Mutational analysis of a minibinder against an ASCH domain-containing protein

The starting design is a helical minibinder of 72 residues, modelled against a surface formed mostly by loops on an ASCH domain-containing protein from Alphaproteobacteria. All structures and binding outcomes described here are computed, not measured.

Target sequence: MTPQPLPTVALSILQPWAWLIVNGYKDIENRTWRTHRRGPILVHTGKGFDSDAHQDMLQGVHPCYDLGHLKADVHDAYRLAWEAGEIHRGGIVGGCRITGCVTDHPSWWFAGPFGFTLADQMPLPFMPLSGARGFFPATYIPPANC

Starting design: MTREELIEVVARLMAAENPDPELSDDDIRLQLSFMPNEKLEALREVFEDPDAPERKKRVLRKMVKRARKMRQ

A model of the two together, with the target as the first chain:
């Protein structure tokens, strides 16, 4: 494994979906638009929540169409992160790598019409930042004392 | 049952429970067309269950929100 330079491009994803991605639980990002972008990106999160998904996560229900059970380790990790104030909003929360863009995928995380397939997900110390639509330029500067 | 037959069965069950004119029968079929068969079977079980009215409402509300997003 070789060190890689940090990405200079970000994508905004609402919580709790960003948390699921950067912690490696979710490897698909759903969009209504196609991308040809591949390679490393920063994961930004807006200041809002997907409120239905957030409540599902707290209750141990899989947030994709309120079906099935959220795996116990994911449920427990989310509850503890929420109780600890670690579900950050309004900034950079991690990174990942876009490996593809698909219109069909067997994952329960896929909702379409397009899914960006993701790998190498990693959390990063929170950095407040205003977002923008689509992919936008961003420079990650680690917060002091992180 | 073929995948197409499963989609149609689930679509009819959902359409029968859907009070919202913003979610058309075509919107339902389109969103179902993206789902793996296991998810479609789970939806069928929910919509066939007479004791799950709140789950049906939550699923349909999520489908309304997604349909709005797709129109943007």
């Amino acid at each position: 494994m070789t060190p890689q330079p940090l990405p200079t491009v970000a994508l905004s994803i609402l919580q709790p979906w960003a948390w699921l991605i950067v912690n490696g639980y979710k490897d698909i990002e759903n969009r209504t638009w196609r991308t040809h972008r591949r390679g490393p990106i920063l994961v930004h999160t807006g200041k809002g929540f997907d409120s239905d998904a957030h409540q599902d996560m707290l209750q141990g229900v899989h947030p994709c169409y309120d079906l099935g059970h959220l795996k116990a380790d994911v449920h427990d990790a989310y509850r503890l992160a929420w109780e600890a104030g670690e579900i950050h909003r309004g900034g950079i929360v991690g990174g990942c790598r876009i490996t593809g863009c698909v219109t069909d995928h067997p994952s329960w995380w896929f909702a379409g019409p397009f899914g960006f397939t993701l790998a190498d997900q990693m959390p990063l110390p929170f950095m407040p930042l205003s977002g923008a639509r689509g992919f936008f330029p961003a420079t990650y500067i680690p917060p002091a004392n992180c | 049952m073929t995948r197409e037959e499963l989609i149609e069965v689930v679509a009819r069950l959902m359409a029968a429970e859907n009070p919202d004119p913003e979610l058309s029968d075509d919107d339902i079929r389109l969103q179902l067309s993206f789902m793996p068969n296991e998810k479609l079977e789970a939806l069928r079980e929910v919509f066939e269950d007479p004791d799950a009215p709140e789950r049906k409402k939550r699923v349909l509300r999520k489908m309304v929100k997604r349909a709005r997003k797709m129109r943007q």

Binder helix 4 presents Arg58, Arg61, Lys62 and Lys65 to an acidic patch formed by target Asp52, Asp56 and Asp66. Binder Met35, Val59 and Met63 gather around target Tyr65. Helix 3 lies against target Leu67 and Trp108, while binder Phe34 and Met70 meet target Pro113. Each candidate derives from the parent sequence, meaning the best design at that point.

Candidate 1. Phe34→Tyr alters a helix 2 residue resting on target Pro113, and Arg55→Asn replaces a helix 4 residue hydrogen-bonded to the backbone of target Asp66. Following these mutations, the design is predicted to bind more weakly, and neither is kept. Tyr34 still meets the proline, but Asn55 has no stable partner. The lost hydrogen bond may be responsible, although the two effects are not separated.

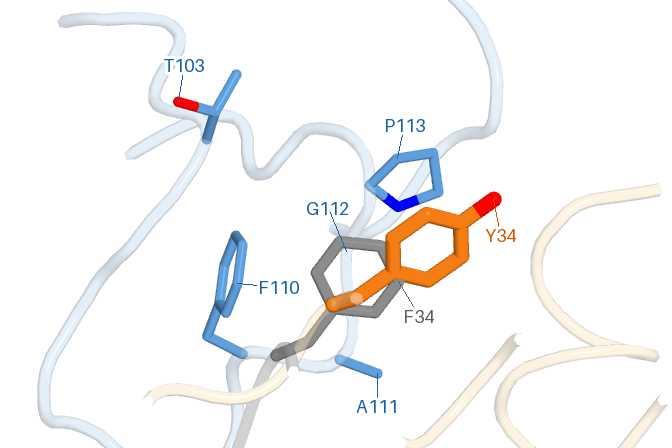
Phe34→Tyr near target Phe110 to Pro113, with the old side chain in gray, the new one in orange and target residues in blue. Throughout, dashed lines are the polar contacts of just the one model drawn; some don't hold up in repeat predictions, and the text doesn't count them.

Candidate 2. Arg3→Lys changes a helix 1 residue with no persistent target contact. Relative to the parent sequence, it raises predicted affinity and is carried forward. Lys3 also stays off the target. Binder Met70 gains a contact with target Thr32, but the contacts do not clearly explain the improvement.

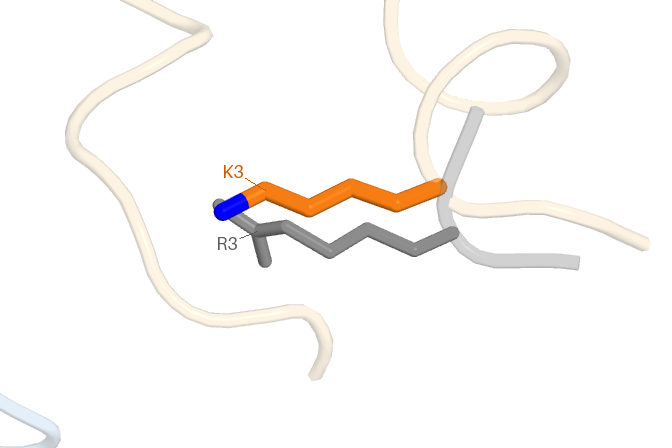
Arg3→Lys, with no target residue near enough to be drawn.

Candidate 3. Gln31→Leu, Pro36→Asn, Val59→Ile and Met70→Ile are made together. Gln31 in helix 2 hydrogen-bonds to target Tyr65, and loop residue Pro36 touches target Pro106. In helix 4, Val59 meets target Tyr65 and Met70 spans target Thr32 and Pro113. The mutant looks like an improvement in the model and becomes the parent sequence. Leu31 and Asn36 only graze the target, while Ile59 and Ile70 retain the tyrosine and proline contacts, respectively. Binder Lys39 trades contacts with target Tyr65 and Leu67 for hydrogen bonds to the backbone of target Ser107 and Phe110. Binder Glu38 reaches target Trp108, and binder Phe34 leaves target Ala111. Better seating of helix 3 may underlie the gain, which cannot be assigned to one mutation.

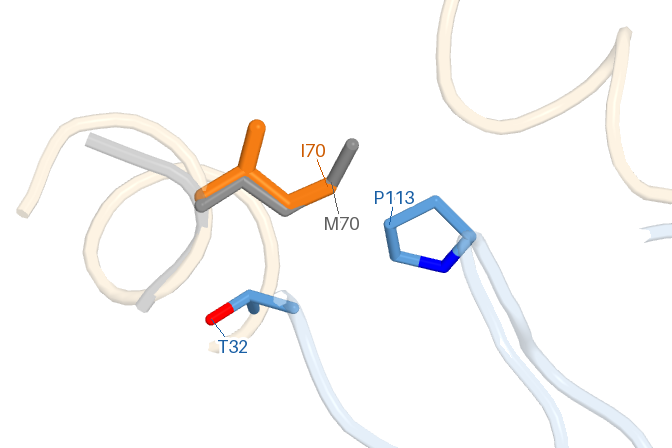
Met70→Ile beside target Thr32 and Pro113.

Candidate 4. Arg58→Phe replaces a helix 4 residue in light contact with target Asp56, Val61 and Asp66. The prediction is sharply reduced binding, so the arginine stays. Phe58 finds no lasting partner, and binder Glu38 and Ala42 leave target Trp108, despite new packing elsewhere on target Leu67 and Pro106. A positive charge near the aspartates probably helps even without close contact.

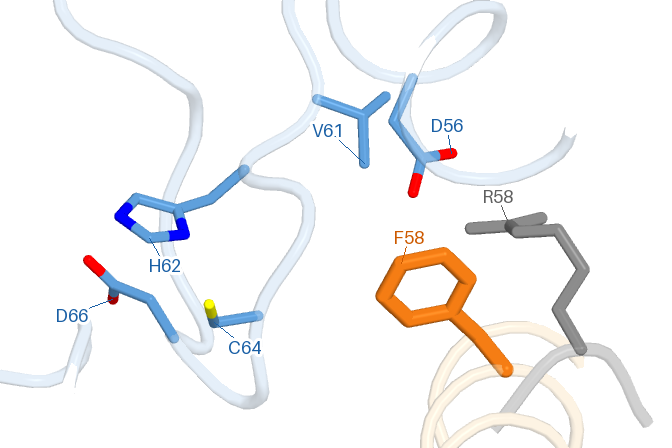
Arg58→Phe near target Asp56, Val61 and Asp66.

Candidate 5. Leu43→Ile alters the helix 3 residue lying against target Leu67. Following this mutation, computed binding is far weaker, and it is discarded. Ile43 merely brushes target Trp108, the binder shifts, and binder Met35, Glu38 and Arg55 lose interactions. Branching next to the backbone seems to fit this position poorly.

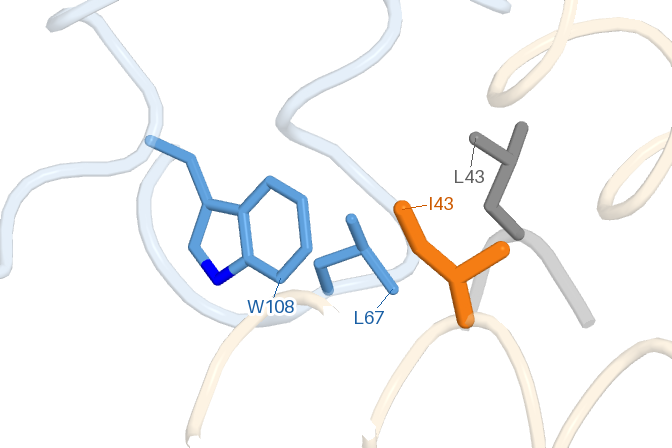
Leu43→Ile with target Leu67 and Trp108.

Candidate 6. Phe34→Gln removes a ring that covers target Gly112 and Pro113. Against the parent sequence, it greatly lowers predicted affinity and is not retained. Gln34 touches only the proline. A flexible, polar side chain is probably a poor substitute for a flat, nonpolar face on this loop.

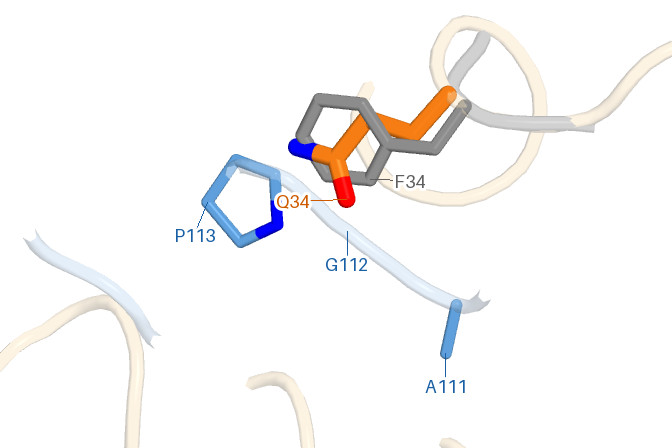
Phe34→Gln beside target Ala111, Gly112 and Pro113.

Candidate 7. Ile70→Tyr changes another binder residue in contact with target Pro113. In the model this is a large step backward, and Ile70 remains. Tyr70 still reaches the proline, but binder Phe34 loses target Gly112, suggesting that the bulkier ring disturbs neighboring packing.

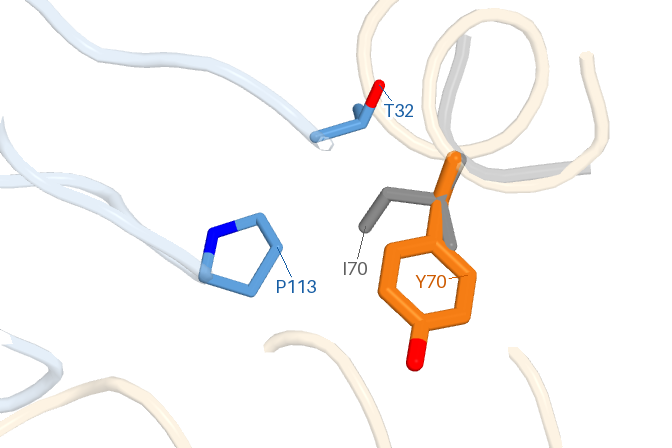
Ile70→Tyr beside target Thr32 and Pro113.

Candidate 8. Arg58→Ala is paired with Lys62→Asp in helix 4. Arg58 skims the acidic patch, while Lys62 forms a salt bridge to target Asp56, hydrogen-bonds to the backbone of target Pro63 and lies along target Tyr65. The prediction is much weaker binding, and both are dropped. Ala58 makes no stable contact, and Asp62 keeps only the tyrosine. Removing positive charge and adding negative charge beside an acidic surface is the likely cause, and a new salt bridge from binder Lys65 to target Asp50 does not compensate.

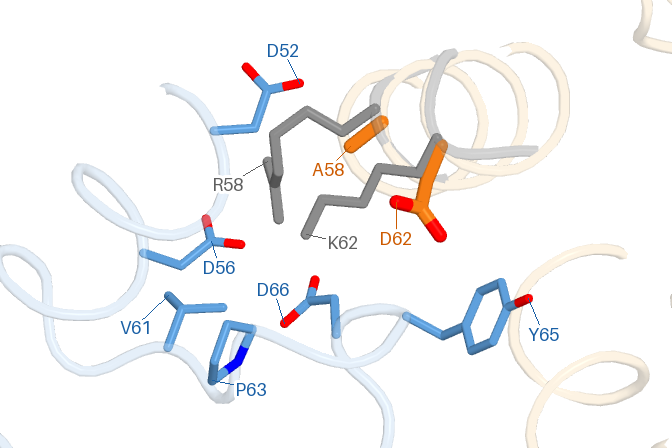
Lys62→Asp and Arg58→Ala near target Asp56, Pro63, Tyr65 and Asp66.

Candidate 9. Leu31→His, Phe34→Trp, Lys39→Arg and Arg61→Tyr are combined. The original residues respectively graze target Tyr65, cover target Gly112 and Pro113, engage the target loop around Trp108, and pair with target Asp52. Following these mutations, the design is expected to bind far more weakly and is set aside. It cannot be placed reliably on the target, so its contacts offer no explanation.

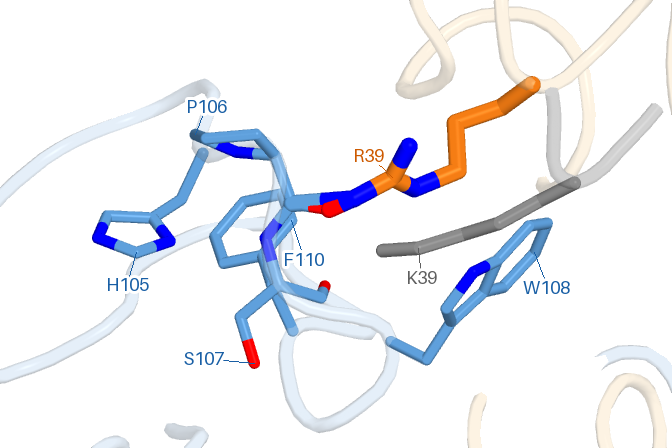
Lys39→Arg with target His105 to Trp108 and Phe110.

Candidate 10. Leu43→Met changes the residue against target Leu67, and Arg66→His replaces a helix 4 residue hydrogen-bonded to the backbone of target Gly112. The mutant is a predicted improvement and becomes the parent sequence. Both interactions persist, and His66 also hydrogen-bonds to target Tyr65 and rests against target Ala111. The compact ring may help by linking the two target loops, although a contribution from the unbranched Met43 cannot be excluded.

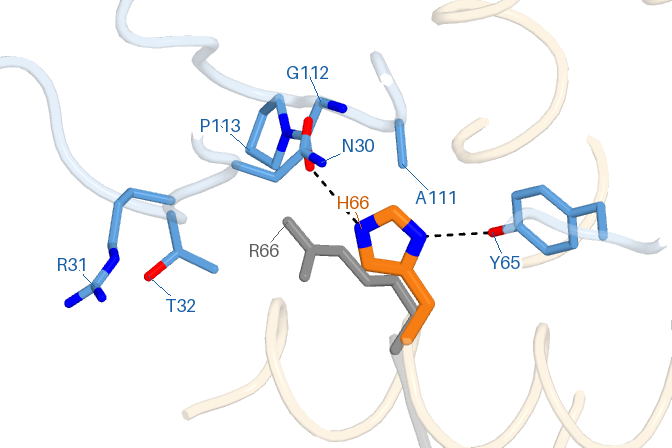
Arg66→His among target Thr32, Tyr65, Ala111 and Gly112.

Candidate 11. Asn36→Pro, Val46→Ile, Arg55→Lys and Ile59→Val are introduced together. Asn36 and Val46 lightly touch target Pro106 and Leu67, respectively, and Ile59 meets target Tyr65. Arg55 holds target Asp66 through packing, a salt bridge and a backbone hydrogen bond. Compared with the parent sequence, the set strongly lowers computed affinity and is rejected. Pro36 sits more fully on the target proline, Ile46 and Val59 keep their partners, and Lys55 disengages. Losing the aspartate interactions is a plausible cause, but is not isolated here.

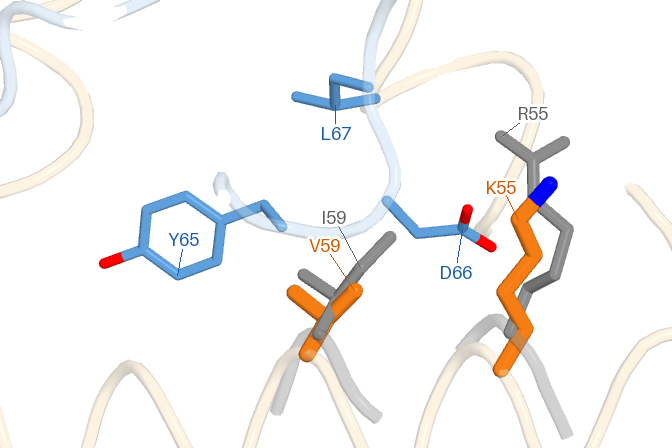
Ile59→Val and Arg55→Lys near target Tyr65, Asp66 and Leu67.

Candidate 12. Ile59→Val alone trims a side chain adjoining target Tyr65. It looks like a step backward in predicted binding, so Ile59 stays. Val59 keeps the contact, and binder Lys65 gains a salt bridge to target Asp50. The extra carbon of isoleucine may fill the space beside the tyrosine more completely.

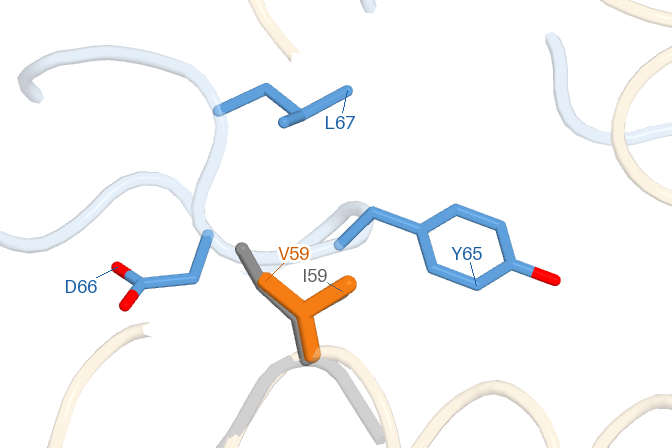
Ile59→Val beside target Tyr65, Asp66 and Leu67.

Candidate 13. Phe34→Arg, Lys39→Leu, Arg55→Ser and Ile70→Leu are combined. Phe34 and Ile70 contact target Pro113, Arg55 holds target Asp66, and Lys39 hydrogen-bonds to the backbone of target His105, Ser107 and Phe110. The prediction is a large loss of binding, and none is kept. No dependable binding geometry emerges. Leucine cannot supply the lysine's hydrogen bonds, but any of the mutations could contribute.

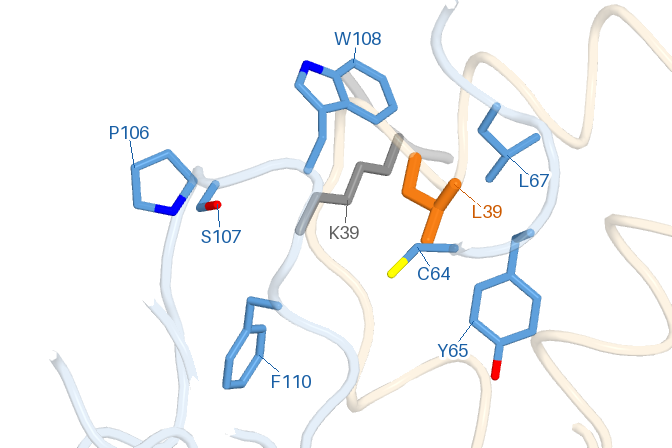
Lys39→Leu, with the variant superposed on the parent's pose, near target Tyr65, Ser107, Trp108 and Phe110.

Candidate 14. Arg55→Lys alone preserves the charge of a residue paired with target Asp66. Following this mutation, modelled binding is much weaker, and Arg55 is retained. Lys55 instead hydrogen-bonds to the backbone of target Gly60 and contacts target Val61 and Tyr65. Binder Arg58 also loses its salt bridge to target Asp66. Charge alone appears insufficient, perhaps because arginine's broad guanidinium group can engage the aspartate's side chain and backbone together.

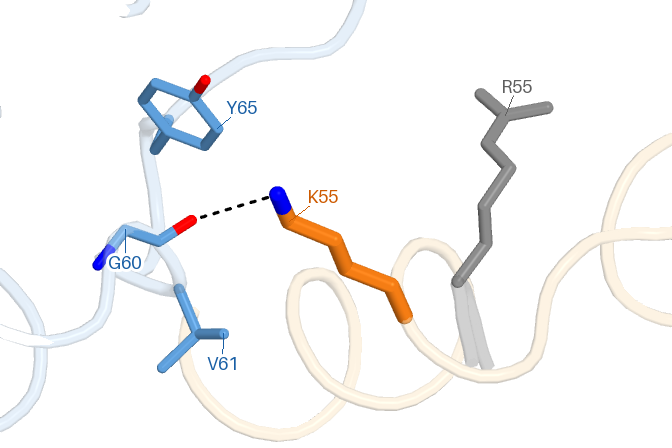
Arg55→Lys, with the parent binder superposed on the new pose, near target Gly60, Val61 and Tyr65.

Candidate 15. Leu31→Arg, Lys39→Glu, Arg58→Tyr and Arg61→Phe are made together. Leu31 grazes target Tyr65, Lys39 engages the target loop around Trp108, and the arginines form salt bridges to target Asp66 and Asp52, respectively. Predicted affinity falls far below that of the parent sequence, which is kept. The binder's placement is uncertain. Plausibly, glutamate cannot donate hydrogen bonds to the loop's carbonyls, and neutral rings cannot replace the salt bridges.

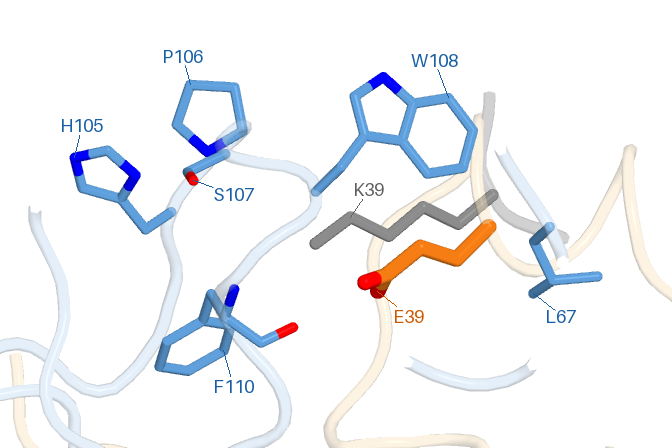
Lys39→Glu, with the variant superposed on the parent's pose, near target His105 to Trp108 and Phe110.

Candidate 16. Arg61→Lys changes a helix 4 residue salt-bridged to target Asp52. The mutation looks essentially neutral in the model and is not adopted. Lys61 forms the same bridge, suggesting that either positive side chain serves here.

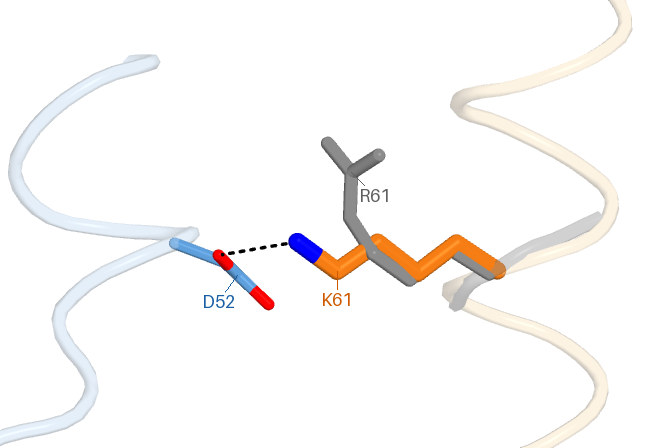
Arg61→Lys beside target Asp52.

Candidate 17. Phe34→Met and Arg58→Lys replace the ring on target Pro113 and an arginine paired with target Asp66. The prediction is greatly reduced binding, and the parent sequence stands. No reliable complex is obtained. Conserving hydrophobicity and charge appears insufficient for at least one of these positions.

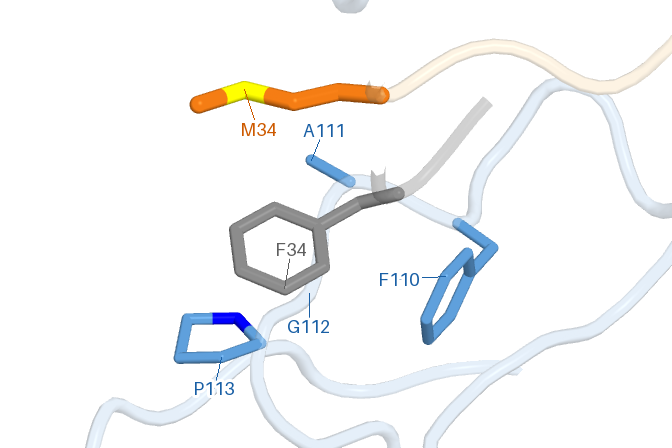
Phe34→Met near target Phe110 to Pro113.

Candidate 18. Glu38→Met alters a helix 3 residue lying against target Trp108. Following this mutation, the design is predicted to bind about as strongly as before, and Glu38 stays. Met38 makes the same contact, which probably depends on side-chain carbons more than on charge.

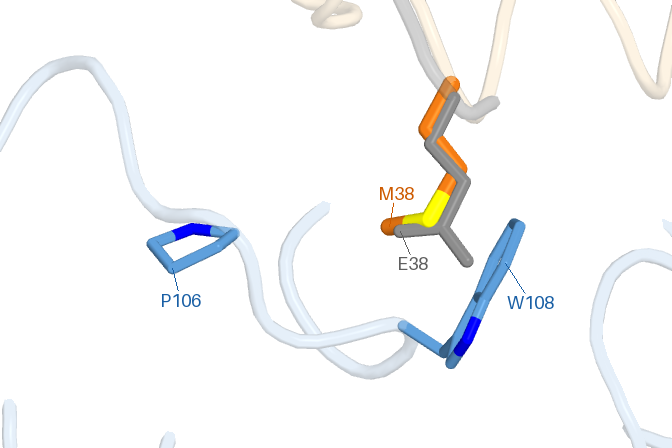
Glu38→Met beside target Pro106 and Trp108.

Candidate 19. Asn36→Asp changes a loop residue brushing target Pro106, and Met63→Arg replaces a helix 4 residue against target Tyr65. Relative to the parent sequence, the pair sharply lowers predicted affinity and is discarded. Asp36 lies near the like charge of target Asp104, while Arg63 reaches target Pro63 and Trp108. The binder shifts, and its Met35 also leaves the tyrosine. Both repulsion and disrupted nonpolar packing may contribute.

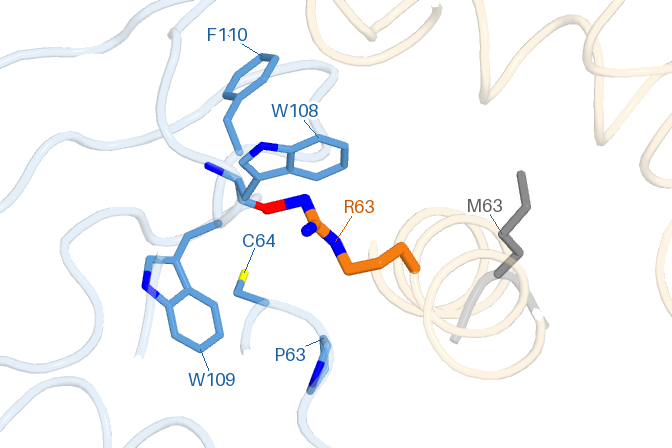
Met63→Arg, with the parent binder superposed on the new pose, near target Pro63, Trp108 and Phe110.

The best design overall is candidate 10, which carries Arg3→Lys, Gln31→Leu, Pro36→Asn, Leu43→Met, Val59→Ile, Arg66→His and Met70→Ile. It is predicted to bind far better than the starting design, with a confidently modelled interface.

Final design: MTKEELIEVVARLMAAENPDPELSDDDIRLLLSFMNNEKLEAMREVFEDPDAPERKKRILRKMVKHARKIRQ

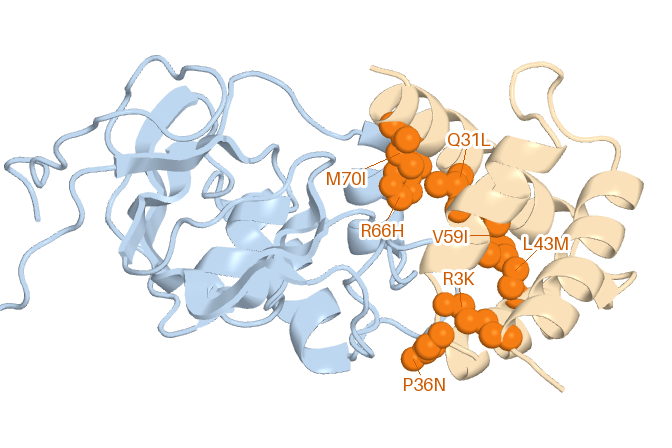
The final complex, with the target in pale blue, the binder in pale orange and side chains that differ from the start as orange spheres.

The predictions favor a positively charged helix 4 facing the target's aspartates. Binder Arg55 and Arg58 pair with target Asp66, binder Lys62 with target Asp56, and binder Arg61 and Lys65 with target Asp52. Position 55 calls for arginine, whereas position 61 also accepts lysine.

They also favor closely fitted nonpolar side chains: binder Met35, Ile59 and Met63 around target Tyr65, binder Phe34 and Ile70 on target Pro113, and methionine or leucine at position 43 against target Leu67. Hydrogen-bond donors complete the modelled interface, with binder Lys39 addressing the backbone around target Trp108 and binder His66 linking target Tyr65 and Gly112. Binder position 38 accepts either glutamate or methionine.

Single mutations argue against glutamine at binder position 34, isoleucine at 43, lysine at 55, valine at 59, phenylalanine at 58 and tyrosine at 70. Acidic residues at 36, 39 or 62 and arginine at 63 also appear unfavorable, although those predictions come only from combined mutations.